# A minibinder for a Lactobacillaceae HTH merR-type protein

## The starting design and how it sits

The target is an HTH merR-type domain-containing protein from Lactobacillaceae, possibly just one domain of it.

Target sequence: MTTYKIGEVTKITHLSADTIRFYEKKDLCKIKRDSNGQRIFDENDLEWLYFIQQLKAVKMELNQIKEYGKLKRVGTKTLPQRIDFLYQHQAKLIAQQKNLAEIIKKMEEKIKKTKKKMT

Starting binder, 64 residues: SEDVFDLNVFRMLWKIVPTKSLTEQFLFVLRKKLERAGGDEELRAVAEKYIAEVEAVLAEQNRQ

Backbone model:
């Protein structure tokens, strides 16, 4: 399996070294070290870094990402819990979308009424 | 398999926020999974299907 140093990972992923170190500090990822103490990434680490980016893009919080990662590291026994975790977050996002759409519609109605009173 | 599960989750998340950067990232993951699929025919089929989908989206993004 191909291995990478942090400088190569930043070029491949377009993540800054500070971001990657922050993820490690927050226990979002577990990165091995070589005999000189330098970080060694494998292809599974890169895939997990990319998965973190997807989870952040859908507005998952760092603590949620950390918990998902813990479930994933246990192995296939936790697949049902990971599915439920993802469905719960998806349902939360769908509900927020519906609520925002309703708020936007009500704002338009109220703004029109306010504008009419001014004229 | 867990790999197929992970690819299905990647695709689900990617479709929600399909930026050019996240599309390129998903394509990288798909290609690496395909390279390492070995005799896992389900993983191959899923990866190939999703590569085709993602490449089409990326090609359209690059035209804009």

Every structure and binding outcome here is a computational prediction, not a measurement.

The binder uses the first two of its three helices. On helix 1, F5 lies against the target's L79, R82 and I83, while V9, F10 and L13 cover a largely hydrophobic surface around the target's F51. Binder E2 and D6 form salt bridges at the target's K72/R82 patch. Helix 2 crosses the target's Y50, and its K32, K33 and R36 pair with the target's acidic E43/E47 patch.

Each mutant is built on and compared with the baseline, the best design so far. Mutated positions are always the binder's.

## The charged patches and the Y50 face

The first mutant changes E to I at position 2, K to Q at 32 and R to L at 36, and computed binding goes down. Salt bridges disappear at both ends of the interface. I2 rests on the target's T76 and L79, but Q32 and L36 only graze its E43. Lost charge pairing is a plausible cause, though no one mutation can be singled out.

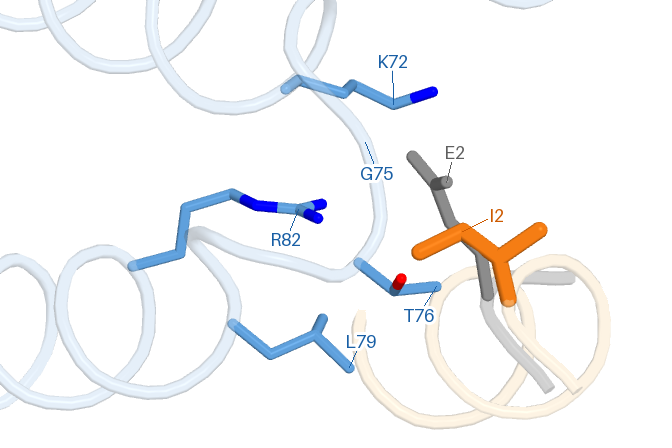
E to I at position 2 near target K72, T76, L79 and R82, with the old side chain gray, the new one orange and target residues blue. Only one of the repeated predictions is pictured each time, with dashes for its possible hydrogen bonds; the text counts only contacts that most of the models share.

With F to M at position 10 and Q to L at 25, the binder is predicted to bind more tightly. M10 keeps the phenylalanine's contact with target Y50 and F51 and also reaches E47. L25 gives up target Q53 for I12 and T13 while staying on Y50, and binder L22 and F26 now meet Y50 too. A flexible methionine and a nonpolar leucine may fit this face better. Both mutations enter the baseline.

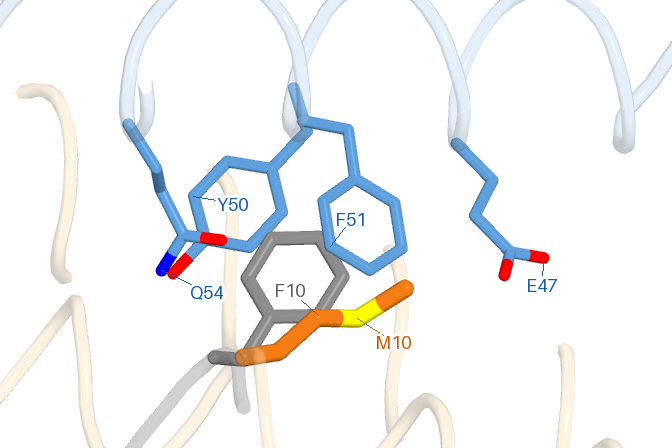
F to M at position 10, with target E47, Y50, F51 and Q54.

Changing D to L at position 6, V to A at 29 and K to Y at 32 is predicted to destabilize the complex greatly. In the baseline, D6 pairs with target K72 and R82, V29 lies on E47 and Y50, and K32 pairs with E43. The mutant has no reliable modelled placement, so its new contacts are unknown. Removing complementary charges and shrinking a packing residue could both contribute.

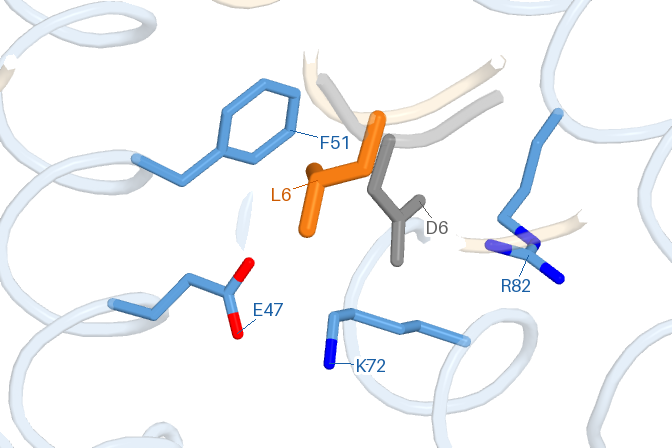
D to L at position 6, with target E47, F51, K72 and R82.

The next mutant has V to L at position 17 and K to L at 32, and is far less likely to bind, by the model. L17 only brushes target A57, where valine sat snugly. L32 still touches target E43 but cannot form a salt bridge. These modest contact changes do not fully explain so large a drop.

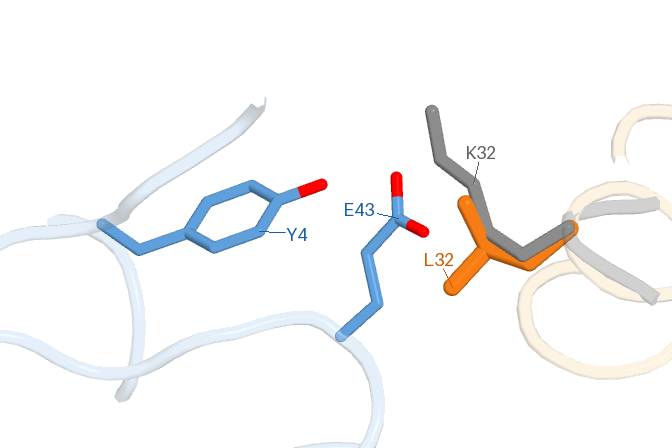
K to L at position 32, with target Y4 and E43.

## The end of helix 1 and the loop

L to R at position 13 and S to L at 21 send computed binding sharply down. L13 normally nestles among target F51, Q54, L55 and V58, and S21 touches H14. The model cannot place this mutant with confidence. Burying arginine's charge in a mostly nonpolar pocket is the likelier problem, although the mutations are not separated.

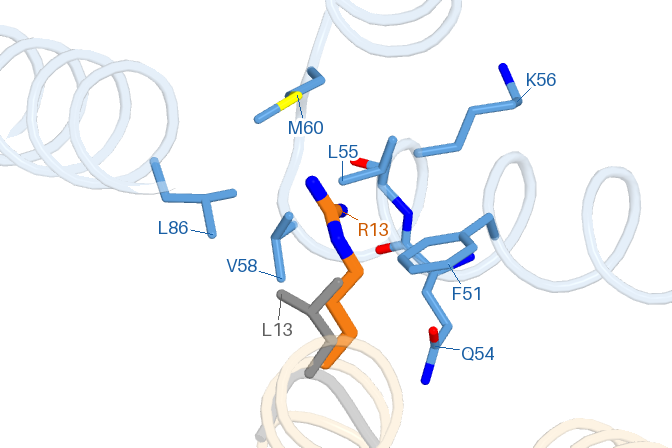
L to R at position 13, laid onto the baseline's pose, with target F51, Q54, L55, V58 and L86.

A mutant with W to F at position 14, V to N at 17 and A to E at 52 is predicted to bind more weakly. Position 14 skims target Y50 and Q54 either way, and position 52, on helix 3, has no lasting target contact. The visible change is that polar N17 largely lets go of target A57, whose methyl group may prefer valine.

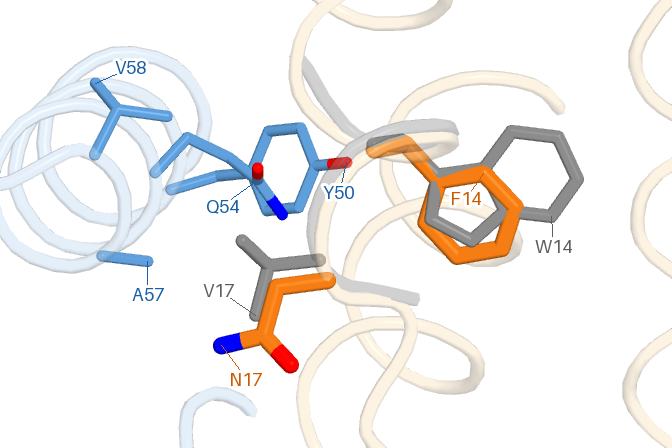
W to F at position 14 and V to N at 17, with target Y50, Q54, A57 and V58.

Combining L to V at position 13 with F to N at 26 is predicted to destabilize the complex severely. V13 retains target Q54 but no longer reaches F51, L55 or V58. N26 stays on target Y50 and hydrogen-bonds to it, while binder V29 loses that ring. Valine appears too short for the pocket, and losing the aromatic at 26 may add to the cost.

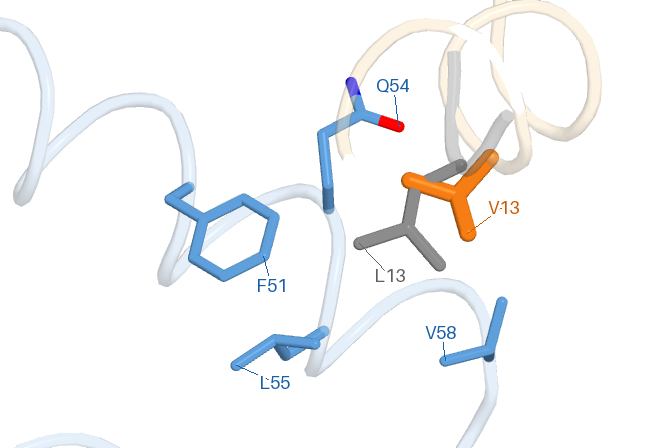
L to V at position 13, with target F51, Q54, L55 and V58.

## The N-terminus and the middle of helix 1

With E to Q at position 2, M to Q at 10 and E to K at 48, computed binding is essentially unchanged. Q2 replaces the salt bridge to target R82 with a hydrogen bond. Q10 still lies on target Y50 and F51 and hydrogen-bonds to E47, and position 48 stays clear of the target. Glutamine, similar in length to methionine, seems tolerated here. The baseline stays.

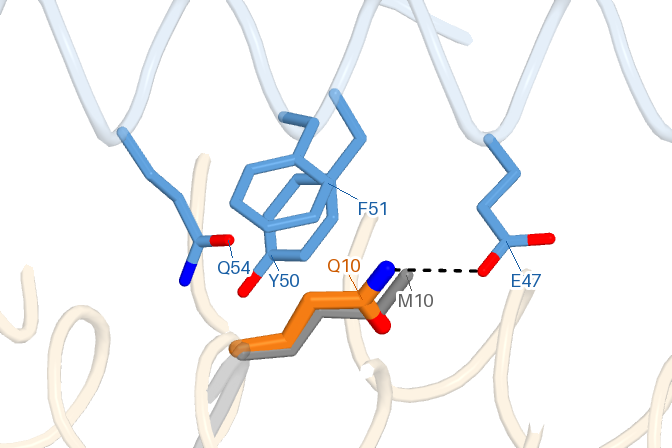
M to Q at position 10, with target E47, Y50, F51 and Q54.

E to N at position 2, W to Q at 14 and V to I at 29 make the design more likely to bind, by the model. N2 keeps target G75, leaves T76 and holds R82 by a hydrogen bond instead of a salt bridge. Q14 is as peripheral as the tryptophan was. I29 meets the same target residues as valine, E47 and Y50, and its extra carbon may fill the space better. Binder V17 gains a backbone hydrogen bond to target Q54, while K32 loses its salt bridge. The credit cannot be divided, and all three mutations join the baseline.

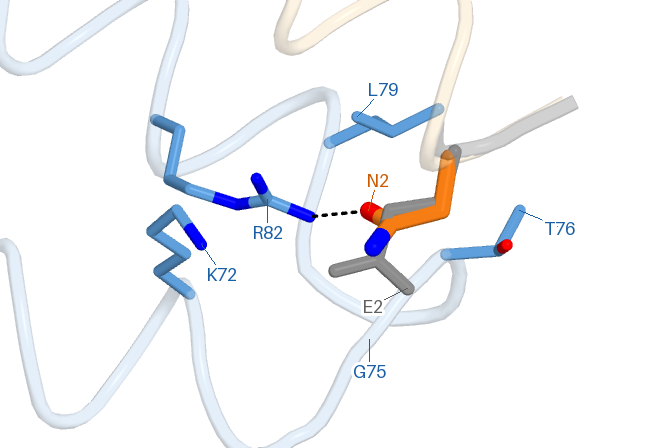
E to N at position 2, with target K72, G75, T76, L79 and R82.

## Helix 2 and the hydrophobic core

For R to K at position 11 with L to Q at 22, computed binding goes down. Position 11 makes no sustained target contact in either form. Q22 hydrogen-bonds to target Q53 and Q54 but leaves Y50, and binder L13 slips off target L55. The new polar bonds apparently do not repay the lost nonpolar packing.

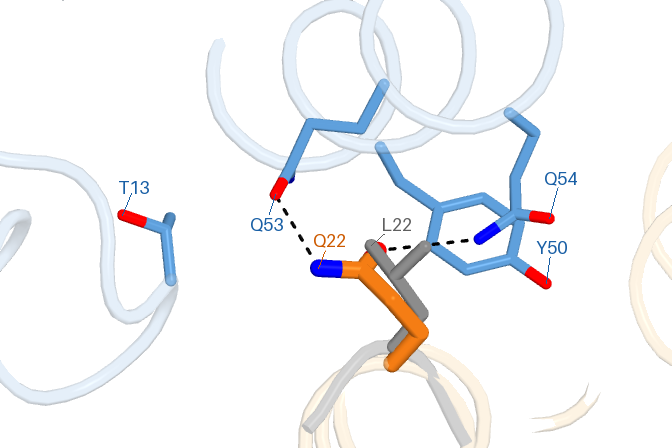
L to Q at position 22, with target T13, Y50, Q53 and Q54.

The mutant with F to A at position 5, L to V at 13 and I to V at 29 is predicted to bind much more weakly. Every side chain shrinks. A5 keeps target L79 but loses R82 and I83, and V13 loses F51 and L55. V29 keeps the same partners. The hollowed face of helix 1 is the probable cause, in line with the earlier V13 mutant.

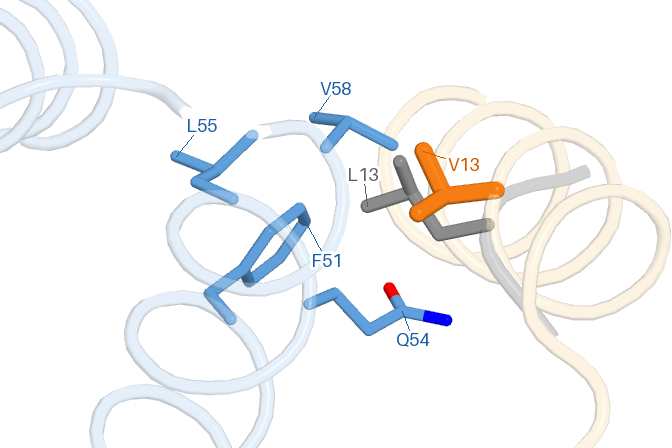
L to V at position 13, with target F51, Q54, L55 and V58.

V to L at position 17 and L to Q at 25 are predicted to destabilize the complex. L17 touches target A57 but lacks the backbone hydrogen bond to Q54. Q25 keeps leucine's neighbours and adds hydrogen bonds to target Q53 and the T13 backbone, yet binder L13 again loses target L55. Polar groups must shed water to enter an interface, so extra hydrogen bonds need not be a net gain.

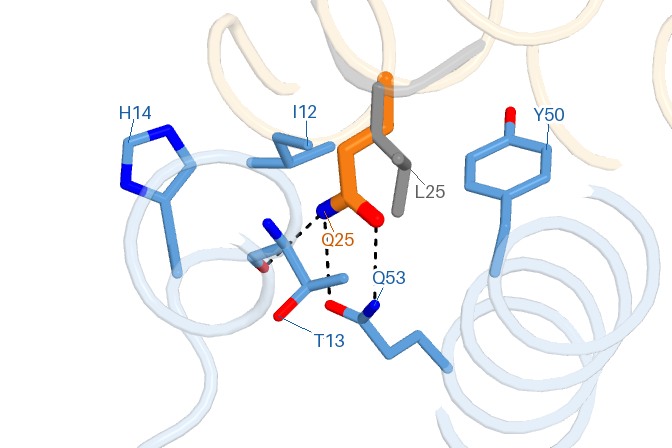
L to Q at position 25, with target I12, T13, H14, Y50 and Q53.

L to M at position 22 and K to E at 32 leave predicted binding about where it is. M22 covers target Y50, Q53 and Q54 as leucine does. E32 puts a negative charge beside target E43 without evident cost, perhaps because K32 forms no salt bridge in this baseline. Neither mutation is kept.

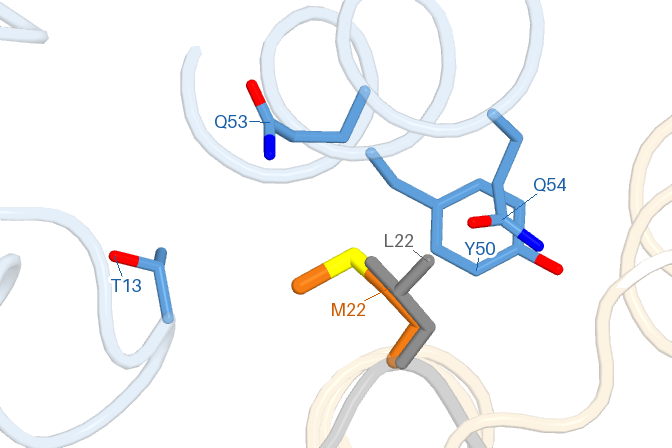
L to M at position 22, with target T13, Y50, Q53 and Q54.

With L to I at position 22, L to V at 25 and K to D at 33, the design is much less likely to bind, by the model. I22 loses target Q53, V25 loses I12, and D33 faces E47 with a like charge where lysine made a salt bridge. The binder shifts on the target, and its N2 loses G75 and R82. Repulsion and the shorter reach of the beta-branched side chains may both matter.

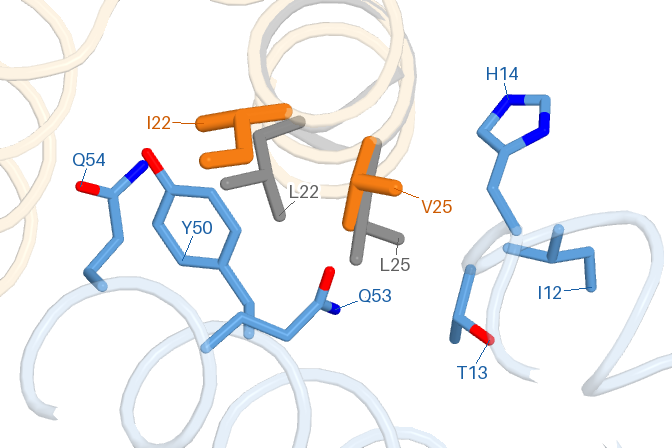
L to V at position 25 and L to I at 22, with target I12, T13, Y50, Q53 and Q54.

## The interface edges and the aromatic patch

Changing N to H at position 2 and R to Y at 36 lowers computed binding. H2 settles on target T76, giving up G75 and the hydrogen bond to R82. Y36 keeps the hydrogen bond to target T2 but not the salt bridge to E43. As in the first mutant, both ends lose a polar anchor, which probably explains the decline.

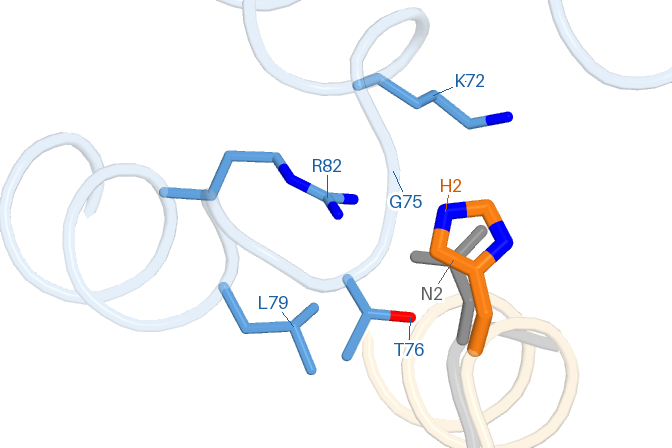
N to H at position 2, with target K72, G75, T76, L79 and R82.

The pair M to W at position 10 and V to S at 17 is predicted to bind far more weakly. W10 has the same target partners as methionine, but neighbouring binder D6 loses target F51, possibly through crowding. S17 has little contact with target A57 and loses the backbone hydrogen bond to Q54. Either mutation could be responsible.

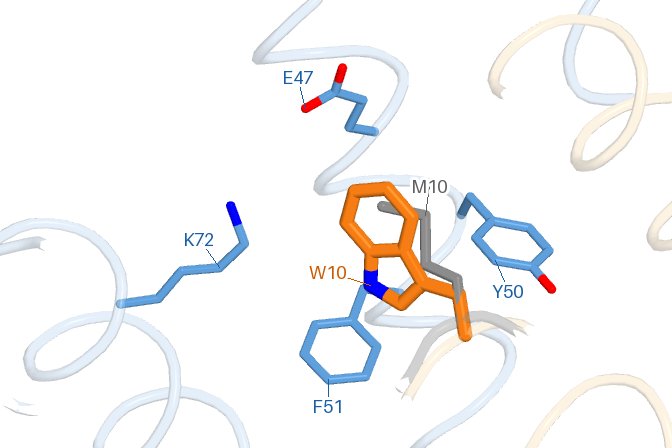
M to W at position 10, with target E47, Y50, F51 and K72.

With V to T at position 9, V to T at 17 and L to Y at 25, computed binding falls. Y25 spreads onto target L46, L49 and Q53 and hydrogen-bonds to the target backbone. However, T9 loses target L86, T17 loses the bond to Q54, and binder L13 loses L55. A broader footprint on helix 2 does not seem to offset looser packing along helix 1.

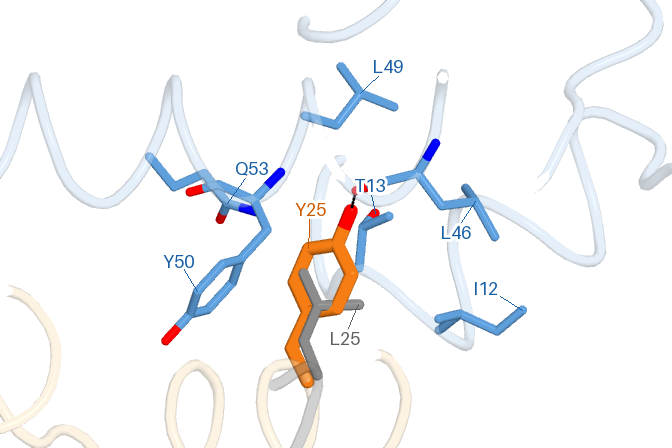
L to Y at position 25, with target I12, T13, L46, L49, Y50 and Q53.

## The final design

The best design carries E to N at position 2, F to M at 10, W to Q at 14, Q to L at 25 and V to I at 29. It is predicted to bind far more tightly than the starting design, and its interface is modelled with confidence.

Final sequence: SNDVFDLNVMRMLQKIVPTKSLTELFLFILRKKLERAGGDEELRAVAEKYIAEVEAVLAEQNRQ

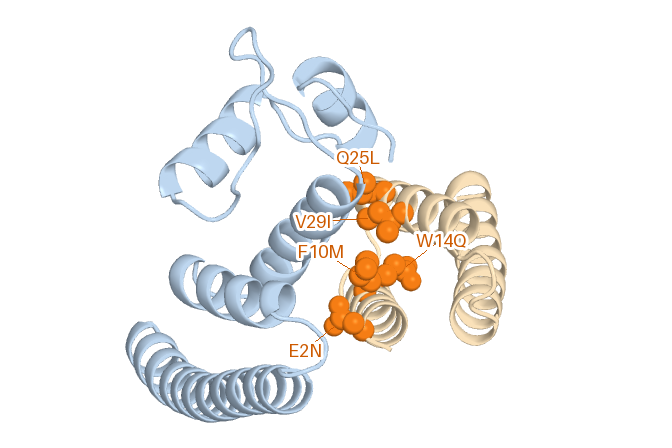
The final complex, with the target pale blue, the binder pale orange and side chains that differ from the start as orange spheres.

## What the target wants

Because the mutations come in groups, preferences at single positions are inferences. The predictions favor a well-filled hydrophobic face on binder helix 1: phenylalanine at 5 against target L79 and I83, valine at 9 against F51 and L86, and leucine at 13 reaching F51, L55 and V58. Position 10 suits a flexible, medium-sized side chain such as methionine or glutamine. Valine is favored at 17, beside target A57, since every mutant replacing it has lower computed binding.

Around target Y50, the model favors leucine or methionine at binder position 22, leucine at 25, phenylalanine at 26 and isoleucine at 29. At the edges, it favors a polar partner for target R82 at position 2, aspartate at 6 for K72 and R82, and positive charges at 33 and 36 for E47 and E43. Position 32 can take either charge, at least alongside M22.

The predictions argue against shrinking or charging position 13, putting an acid at 33, stripping the polar anchors from the edges, and trading nonpolar packing for extra hydrogen bonds.